The target is a peptidyl-prolyl cis-trans isomerase from Micromonas.

Target sequence: MHMRGYMEKSGREFCEMEILIDEEEGAGDDDEEDDGKAKASARSEGKLVFELFTDVAPKTCENFKAFVLGGDERVGGRGYEGTPVSRTVRDGWIQAGDVMNKWGSGKISVYGETFPDEVLKVRHDKVGILSMVRMEKRDRNGCQFFVAQCPLPFLDGQRVAFGRLIDGWRVMKVLNKLDAYHTYRPRRGVTIGKCAMITAPGPAEVQKEE

Starting minibinder: MSSKRKLTKLEEQLVEIAYEVLESDDIKKAKKLLKKARKIAKKAGTDVAKMLARQVKINLEHPIYMGKR

This is the structural model for those sequences.
Amino acid sequence: MHMRGYMEKSGREFCEMEILIDEEEGAGDDDEEDDGKAKASARSEGKLVFELFTDVAPKTCENFKAFVLGGDERVGGRGYEGTPVSRTVRDGWIQAGDVMNKWGSGKISVYGETFPDEVLKVRHDKVGILSMVRMEKRDRNGCQFFVAQCPLPFLDGQRVAFGRLIDGWRVMKVLNKLDAYHTYRPRRGVTIGKCAMITAPGPAEVQKEE
Amino acid sequence: MSSKRKLTKLEEQLVEIAYEVLESDDIKKAKKLLKKARKIAKKAGTDVAKMLARQVKINLEHPIYMGKR
Repeated sequence: MHMRGYMEKSGREFCEMEILIDEEEGAGDDDEEDDGKAKASARSEGKLVFELFTDVAPKTCENFKAFVLGGDERVGGRGYEGTPVSRTVRDGWIQAGDVMNKWGSGKISVYGETFPDEVLKVRHDKVGILSMVRMEKRDRNGCQFFVAQCPLPFLDGQRVAFGRLIDGWRVMKVLNKLDAYHTYRPRRGVTIGKCAMITAPGPAEVQKEE
Repeated sequence: MSSKRKLTKLEEQLVEIAYEVLESDDIKKAKKLLKKARKIAKKAGTDVAKMLARQVKINLEHPIYMGKR
């Protein structure tokens, strides 16, 4: 499948997220004043690049895009930049996008506190599936998202998958190896750096899973 | 990790159990489901079944719902 032709016909959008990882395990393991910002010693591990399924889940993608860009008044200007990857579940998923606090409990969306599941037809069948964190036992989506580290078939029909990773596989492998506390918070703090909507990558930039 | 083949009946049962444990507030029921999942995975004997049984265990041992707490 030719990536450029696919992108032009699909109407899909793409984004990148820089991932910063502290060089050292932090004192933040018991610091409740931690604001989730990267430490001065944090280093860029690289970028995650996502394809957003805007043709399949336009409302979900619009909400996600607002936080990627930042500055949207519907959410008080909150964005993903500078916020933590709050959980790394080895061989499970990474959880991020809490624009309100550092614990993975924040819920806000451009449509209100939460919004219903838009569509449930995309499967969680591979590493890199980008999907919405459900905030309640019922179809409640906010700001938080997860990225699959393995197939998660028990979530098919249960969570709104709305995109996929197309670059940054090495970064995902690094995140999958991080040690975490019993709460799944990584012992080396992980922070989303610069985020941007981007033009579609050329065919040579699309990489297979490693 | 990924397989393109269809899941077997035993593997489908494990998927359902993993979801049921994920959504359960009843720890006693969830522990029974994990025991059931382990028996099913042993019977199935596939790598996919082993992966799914581990996901049942993860869902039980970690009281974190995806997106809650």

All structures and outcomes here are computed from predicted models of the interface, not measured.

## Two loop positions

What does D25Q + I64Y do? The binder's Asp25 forms a salt bridge with target Lys137, while its Ile64 only grazes target Arg87.

Predicted binding is essentially unchanged, so the starting design stays. The pose shifts: Gln25 finds no steady partner, Tyr64 rests against target Arg159, and binder Gln55 gains a hydrogen bond to the target's Asp91 backbone. Gains and losses may cancel.

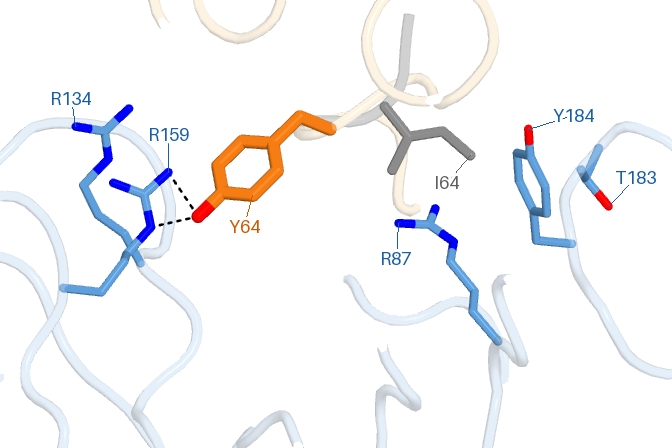
I64Y near target Arg87 and Arg159, with the old side chain gray, the new one orange and target residues blue. Each close-up shows one of several predicted models, with close polar atoms joined by dashes; the text counts only contacts that most of the models share.

## A shorter acid

How does E23D + Y65H fare? Binder Glu23 forms salt bridges with target Arg134 and Arg159, and Tyr65 brushes target Lys137.

Predicted affinity stays about level, and neither swap is kept. The candidate has no reliable modelled pose, so its contacts cannot explain why.

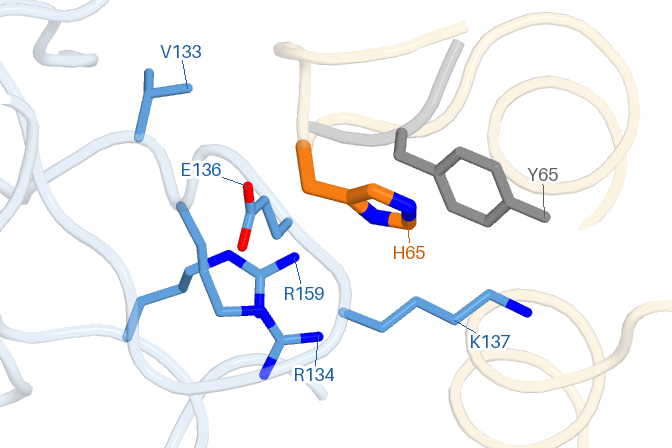
Y65H near target Arg134, Lys137 and Arg159.

## The binder's tail

What about M66L + K68Y? Binder Met66 lies against target Trp93 and Leu155, and Lys68 hardly reaches target Arg134.

The modelled interface holds steady, and the starting design remains. Leu66 keeps both hydrophobic partners and adds target Phe146, while Tyr68 meets target Ser105. The extra contacts bring no clear benefit.

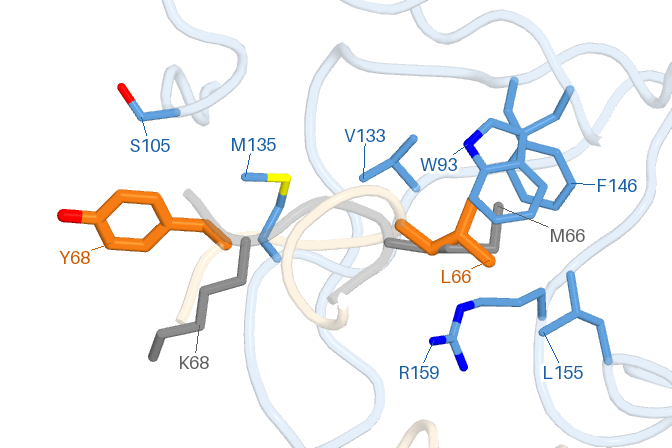
M66L + K68Y with target Trp93, Ser105, Phe146 and Leu155.

## Polar to hydrophobic

What happens with R54I + H62M? Binder Arg54 skims target Arg90 and Asp91, while His62 packs against target Tyr184 and hydrogen-bonds to it.

Predicted affinity is lower, and no dependable pose emerges. Methionine cannot replace histidine's polar ring, which may matter, though either swap could be responsible.

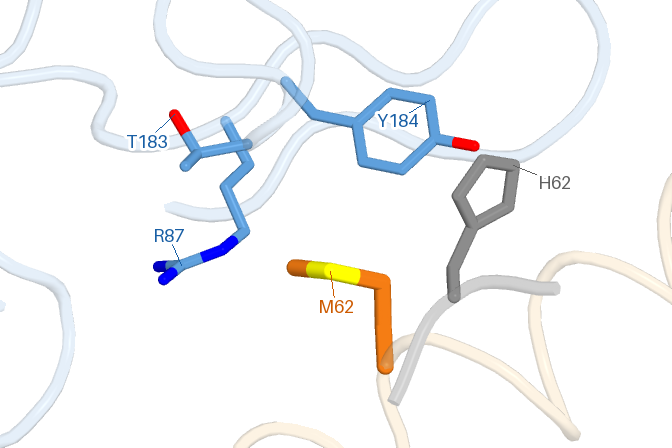
H62M beside target Arg87, Thr183 and Tyr184.

## Neighbors on helix 1

Does L22S + E23R change things? Binder Leu22 sits against target Phe154, and Glu23 pairs with target Arg134 and Arg159.

The modelled interface deteriorates, leaving the pose uncertain. Serine offers a phenyl ring little hydrophobic surface, and Arg23 would bring positive charge toward two arginines. Both are plausible costs.

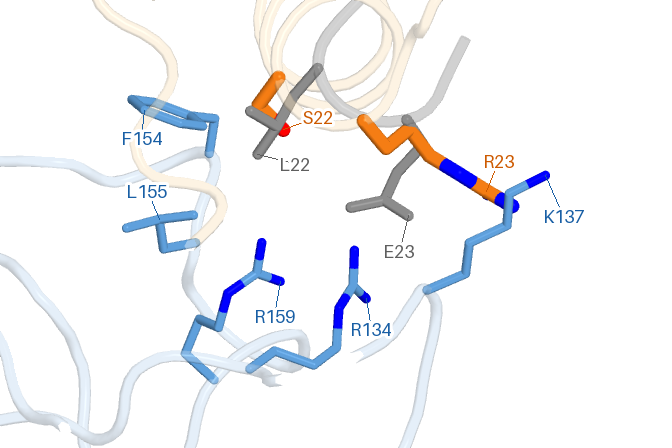
L22S + E23R near target Arg134, Phe154 and Arg159.

## Threonine and lysine

How about V15T + E23K? Binder Val15 contacts target Pro153 and Phe154, while Glu23 supplies the same two salt bridges.

This candidate's predicted binding is reduced, with no trustworthy pose. Threonine is shaped like valine but puts a hydroxyl on a hydrophobic patch. Lysine, like arginine, reverses the charge at 23, a possible shared cause.

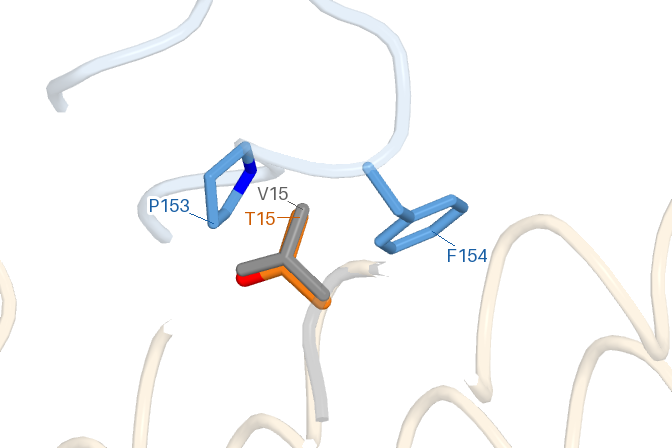
V15T beside target Pro153 and Phe154.

## Valine and arginine

What comes of A18V + E23R? The binder's small Ala18 touches target Phe154, and Glu23 faces the target's arginine pair.

Predicted affinity drops, and the model cannot place the binder with confidence. Valine might crowd the ring, but all three candidates with a positive residue at 23 have fallen back, which suggests charge is involved.

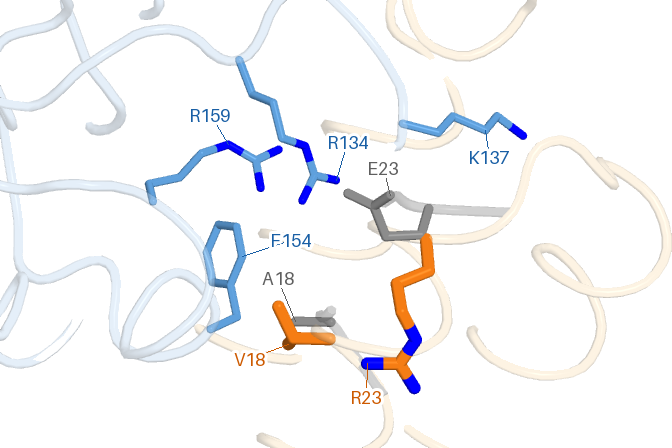
A18V + E23R, laid onto the earlier pose, with target Arg134, Phe154 and Arg159.

## The end of helix 1

What is the effect of L22K + S24G? Binder Leu22 covers part of target Phe154, while Ser24 has only a glancing contact with target Lys137.

Predicted binding is reduced, and the pose is unresolved. As with Ser22, a polar replacement probably suits Phe154 less well than leucine, although glycine could also loosen the helix end.

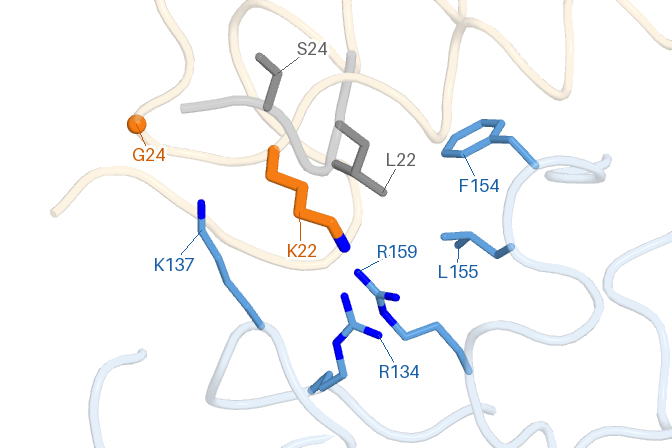
L22K + S24G, laid onto the earlier pose, near target Lys137 and Phe154.

## Two changes of charge

Where does E12K + Y65D lead? Binder Glu12 has no steady target partner, and Tyr65 just brushes target Lys137.

Predicted affinity is far higher, making this the best design so far. The pose shifts, and Asp65 forms salt bridges with target Arg134 and Arg159, plus a hydrogen bond to the Arg134 backbone. Binder His62 gains hydrogen bonds with target Arg87 and His182 and packs against Thr183. Lys12 makes no steady contact, so an acid meeting two arginines is the likelier explanation, though neither swap is tested alone.

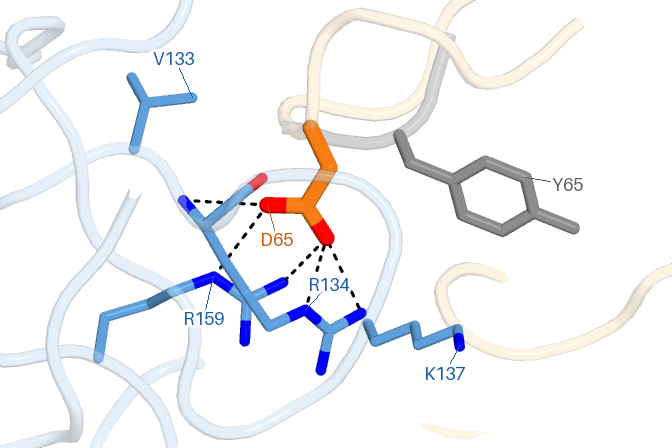
Y65D with target Arg134, Lys137 and Arg159.

## Two tryptophans

What does Y19W + H62W bring? Binder Tyr19 packs against and hydrogen-bonds to target Gln158. His62 nestles against target His182, Thr183 and Tyr184, with hydrogen bonds to Arg87 and His182.

The modelled interface deteriorates sharply. Trp19 keeps the packing but loses the hydrogen bond. Trp62 trades both of histidine's bonds for one to the target's Thr183 backbone, and binder Ile64 loses its backbone bond to target Gln95. The larger ring may push the loop out of place.

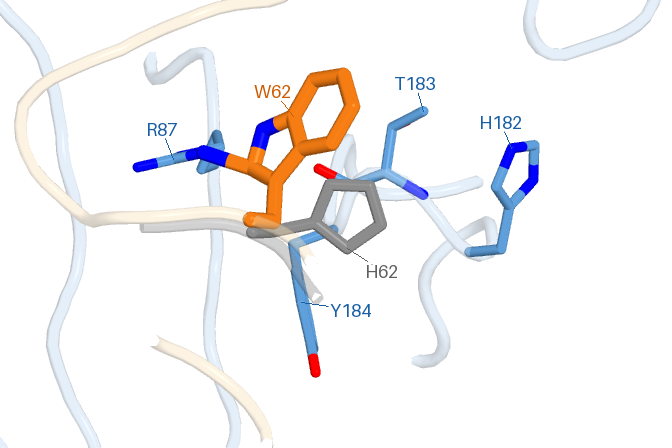
H62W among target Arg87, His182, Thr183 and Tyr184.

## A pair of isoleucines

How does I58K + I64Q turn out? Binder Ile58 contacts target Val89, Trp93 and Tyr184. In the current pose, Ile64 lies among target Trp93, Gln95, Phe146 and Leu155, and its backbone bonds to Gln95.

Predicted affinity is much lower, with no reliable pose. Both swaps put polar groups against largely hydrophobic surfaces, probably shedding water without compensation.

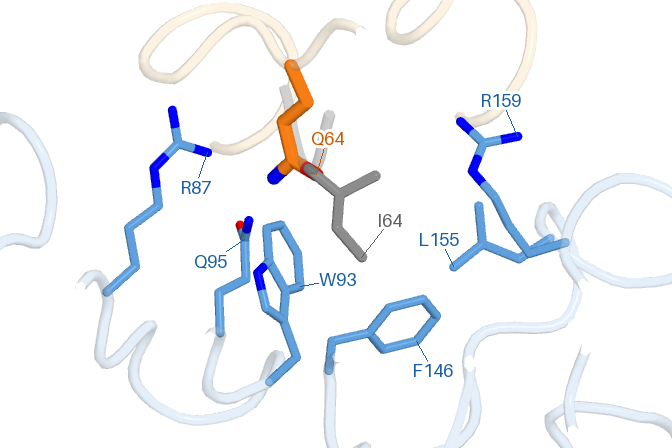
I64Q, laid onto the earlier pose, with target Trp93, Gln95, Phe146 and Leu155.

## Two glutamates

What happens with E20L + E23D? Binder Glu20 has no steady contact, while Glu23 still pairs with target Arg134 and Arg159.

Predicted binding is improved, and this becomes the best design so far. Leu20 stays clear of the target, and Asp23 pairs with target Arg138 instead. Binder Met66 gains packing against target Val133 and backbone-to-backbone hydrogen bonds with Arg134 and Glu136. These may outweigh the contacts lost by binder Tyr19, Asn59 and His62. E23D brought no gain alongside Y65H, so context seems to matter.

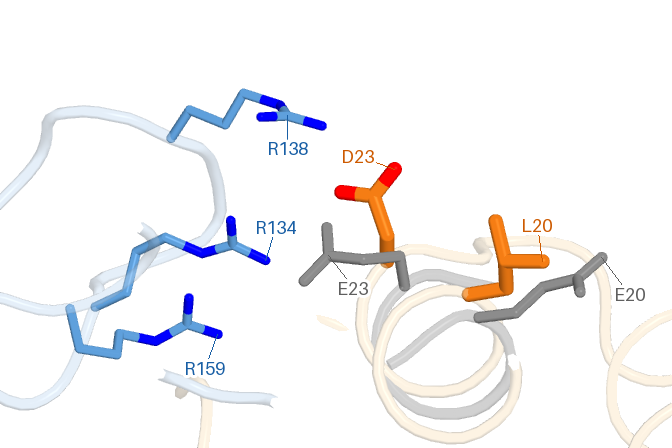
E20L + E23D with target Arg134, Arg138 and Arg159.

## Lysine and phenylalanine

What about R54K + M66F? Binder Arg54 hydrogen-bonds to the target backbone at Arg90 and Asp91. Met66 touches target Arg87, Gly104, Val133 and Met135, and its backbone bonds to Arg134 and Glu136.

Predicted affinity falls steeply. Lys54 exchanges its hydrogen bonds for a salt bridge with target Asp91. Phe66 contacts target Gly104, Ser105 and Met135 but loses both backbone bonds, suggesting that a rigid ring holds the main chain away.

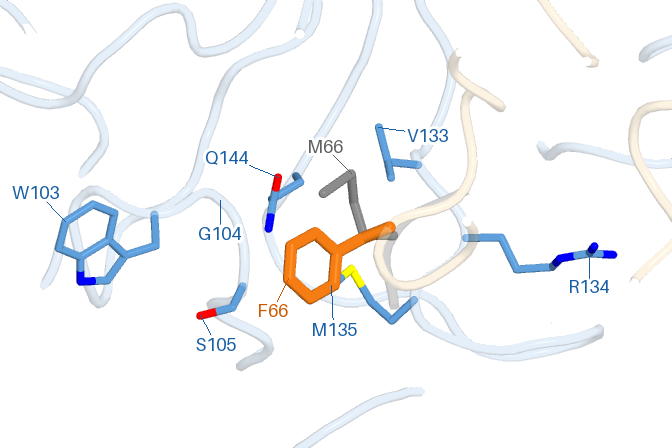
M66F near target Gly104, Ser105, Val133 and Met135.

## Along helix 3

How does L52M + Q55V perform? Binder Leu52 rests on target Pro153. Gln55 lies against target Leu152 and Phe154 and hydrogen-bonds to the Asp91 backbone.

Predicted binding is greatly reduced. Met52 keeps the proline contact, while Val55 touches target Trp93 and Phe154 but has no side-chain hydrogen bond to offer. Binder Ile64 also loses its hold on target Gln95 and Leu155. Gln55's amide may help position both helix and loop.

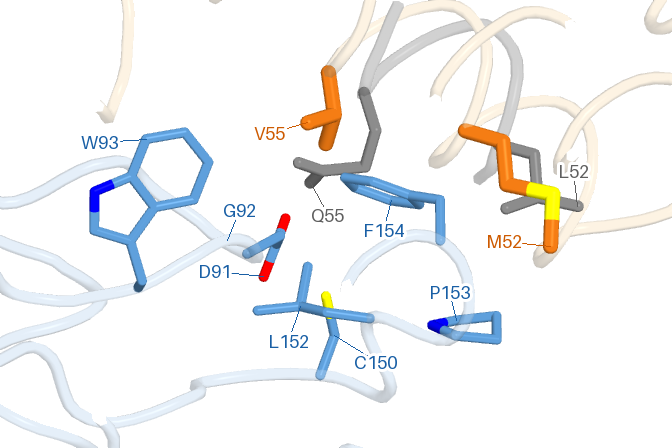
L52M + Q55V with target Asp91, Trp93, Pro153 and Phe154.

## Two methionines

What does M51R + M66I do? Binder Met51 contacts target Cys150, and Met66 combines packing around target Val133 and Met135 with its two backbone bonds.

The modelled interface improves, and both swaps join the best design so far. Arg51 still touches Cys150. Ile66 retains both backbone bonds and packs against target Gly104, Ser105, Val133 and Met135. Binder Leu52 moves from target Pro153 to Phe154, and His62 regains its bond to target Arg87. Branched isoleucine may favor an extended backbone, but either swap could contribute.

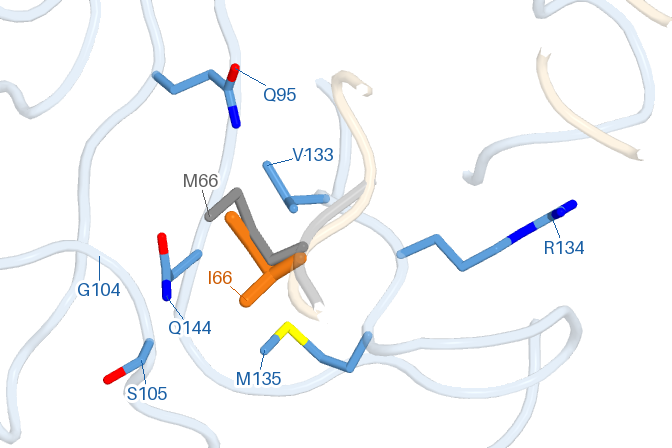
M66I with target Gly104, Ser105, Val133 and Met135.

## Two arginines

What follows from R51G + R54K? Binder Arg51 packs against target Cys150, and Arg54 hydrogen-bonds to the target's Arg90 backbone.

Predicted affinity is lower. Lys54 keeps that bond and adds a salt bridge with target Asp91, but Gly51 has no steady contact, and binder Leu52 slips back to target Pro153. Glycine may cost both packing and helix stability, though Lys54 appears in two setbacks and cannot be cleared.

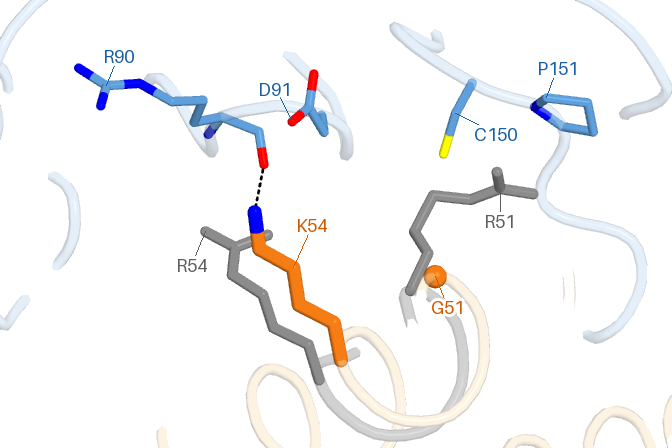
R51G + R54K near target Arg90, Asp91 and Cys150.

## One carbon each way

How does I64V + D65E fare? Binder Ile64 packs against target Trp93 and Phe146, with its backbone bonded to Gln95. Asp65 lies against target Arg134 and forms a salt bridge with Arg159.

Predicted binding is heavily reduced, and no convincing pose remains. Both swaps preserve the chemistry, so length probably matters: valine may underfill the site, or glutamate may overshoot its partner.

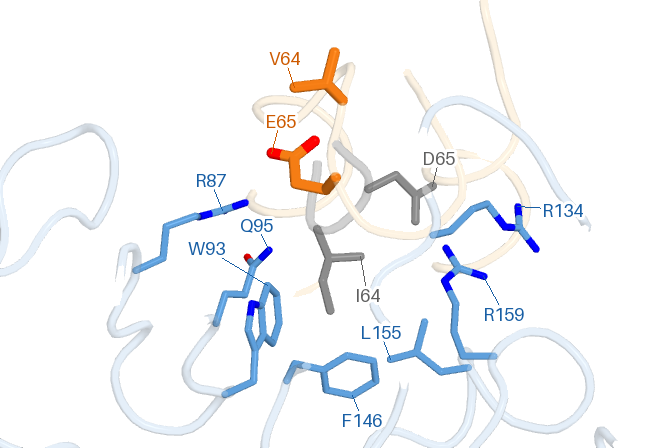
I64V + D65E, laid onto the earlier pose, with target Trp93, Arg134, Phe146 and Arg159.

## What this target wants

The best design overall carries E12K + E20L + E23D + M51R + Y65D + M66I. Its predicted affinity is far higher than the starting design's, and its interface is confidently modelled.

Final sequence: MSSKRKLTKLEKQLVEIAYLVLDSDDIKKAKKLLKKARKIAKKAGTDVAKRLARQVKINLEHPIDIGKR

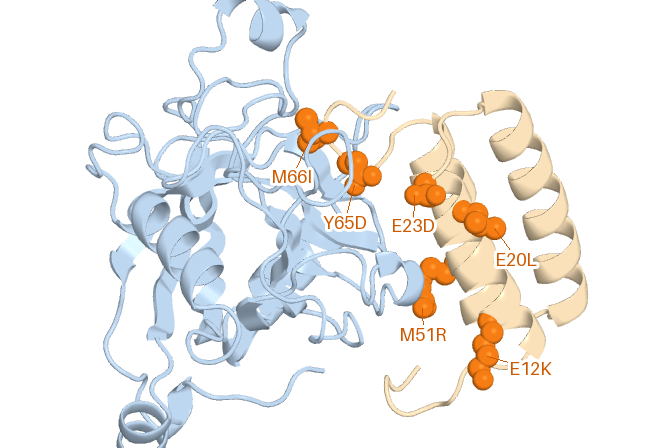
The final complex, with the target pale blue, the binder pale orange and side chains that differ from the start as orange spheres.

The predictions favor a closely fitted binder loop: histidine at 62 beside target His182 to Tyr184, isoleucine at 64 against target Trp93 and Phe146, and aspartate at 65 by target Arg134 and Arg159. At 66 they favor an aliphatic side chain that lets the backbone pair with target Arg134 and Glu136.

On the helices, they favor hydrophobic residues at 15, 18, 22 and 52 around target Phe154, and at 58 against target Val89, Trp93 and Tyr184. Tyr19 rests on target Gln158, Arg51 covers target Cys150, and Arg54 and Gln55 hydrogen-bond to the target backbone at Arg90 and Asp91.

Because the swaps come in pairs, individual effects remain inferences. Still, the predictions argue against positive charge at 23, polar residues on the hydrophobic patches, losing Gln55's amide, bulky rings at 62 or 66, and changing side-chain lengths at 64 and 65 once the loop is seated.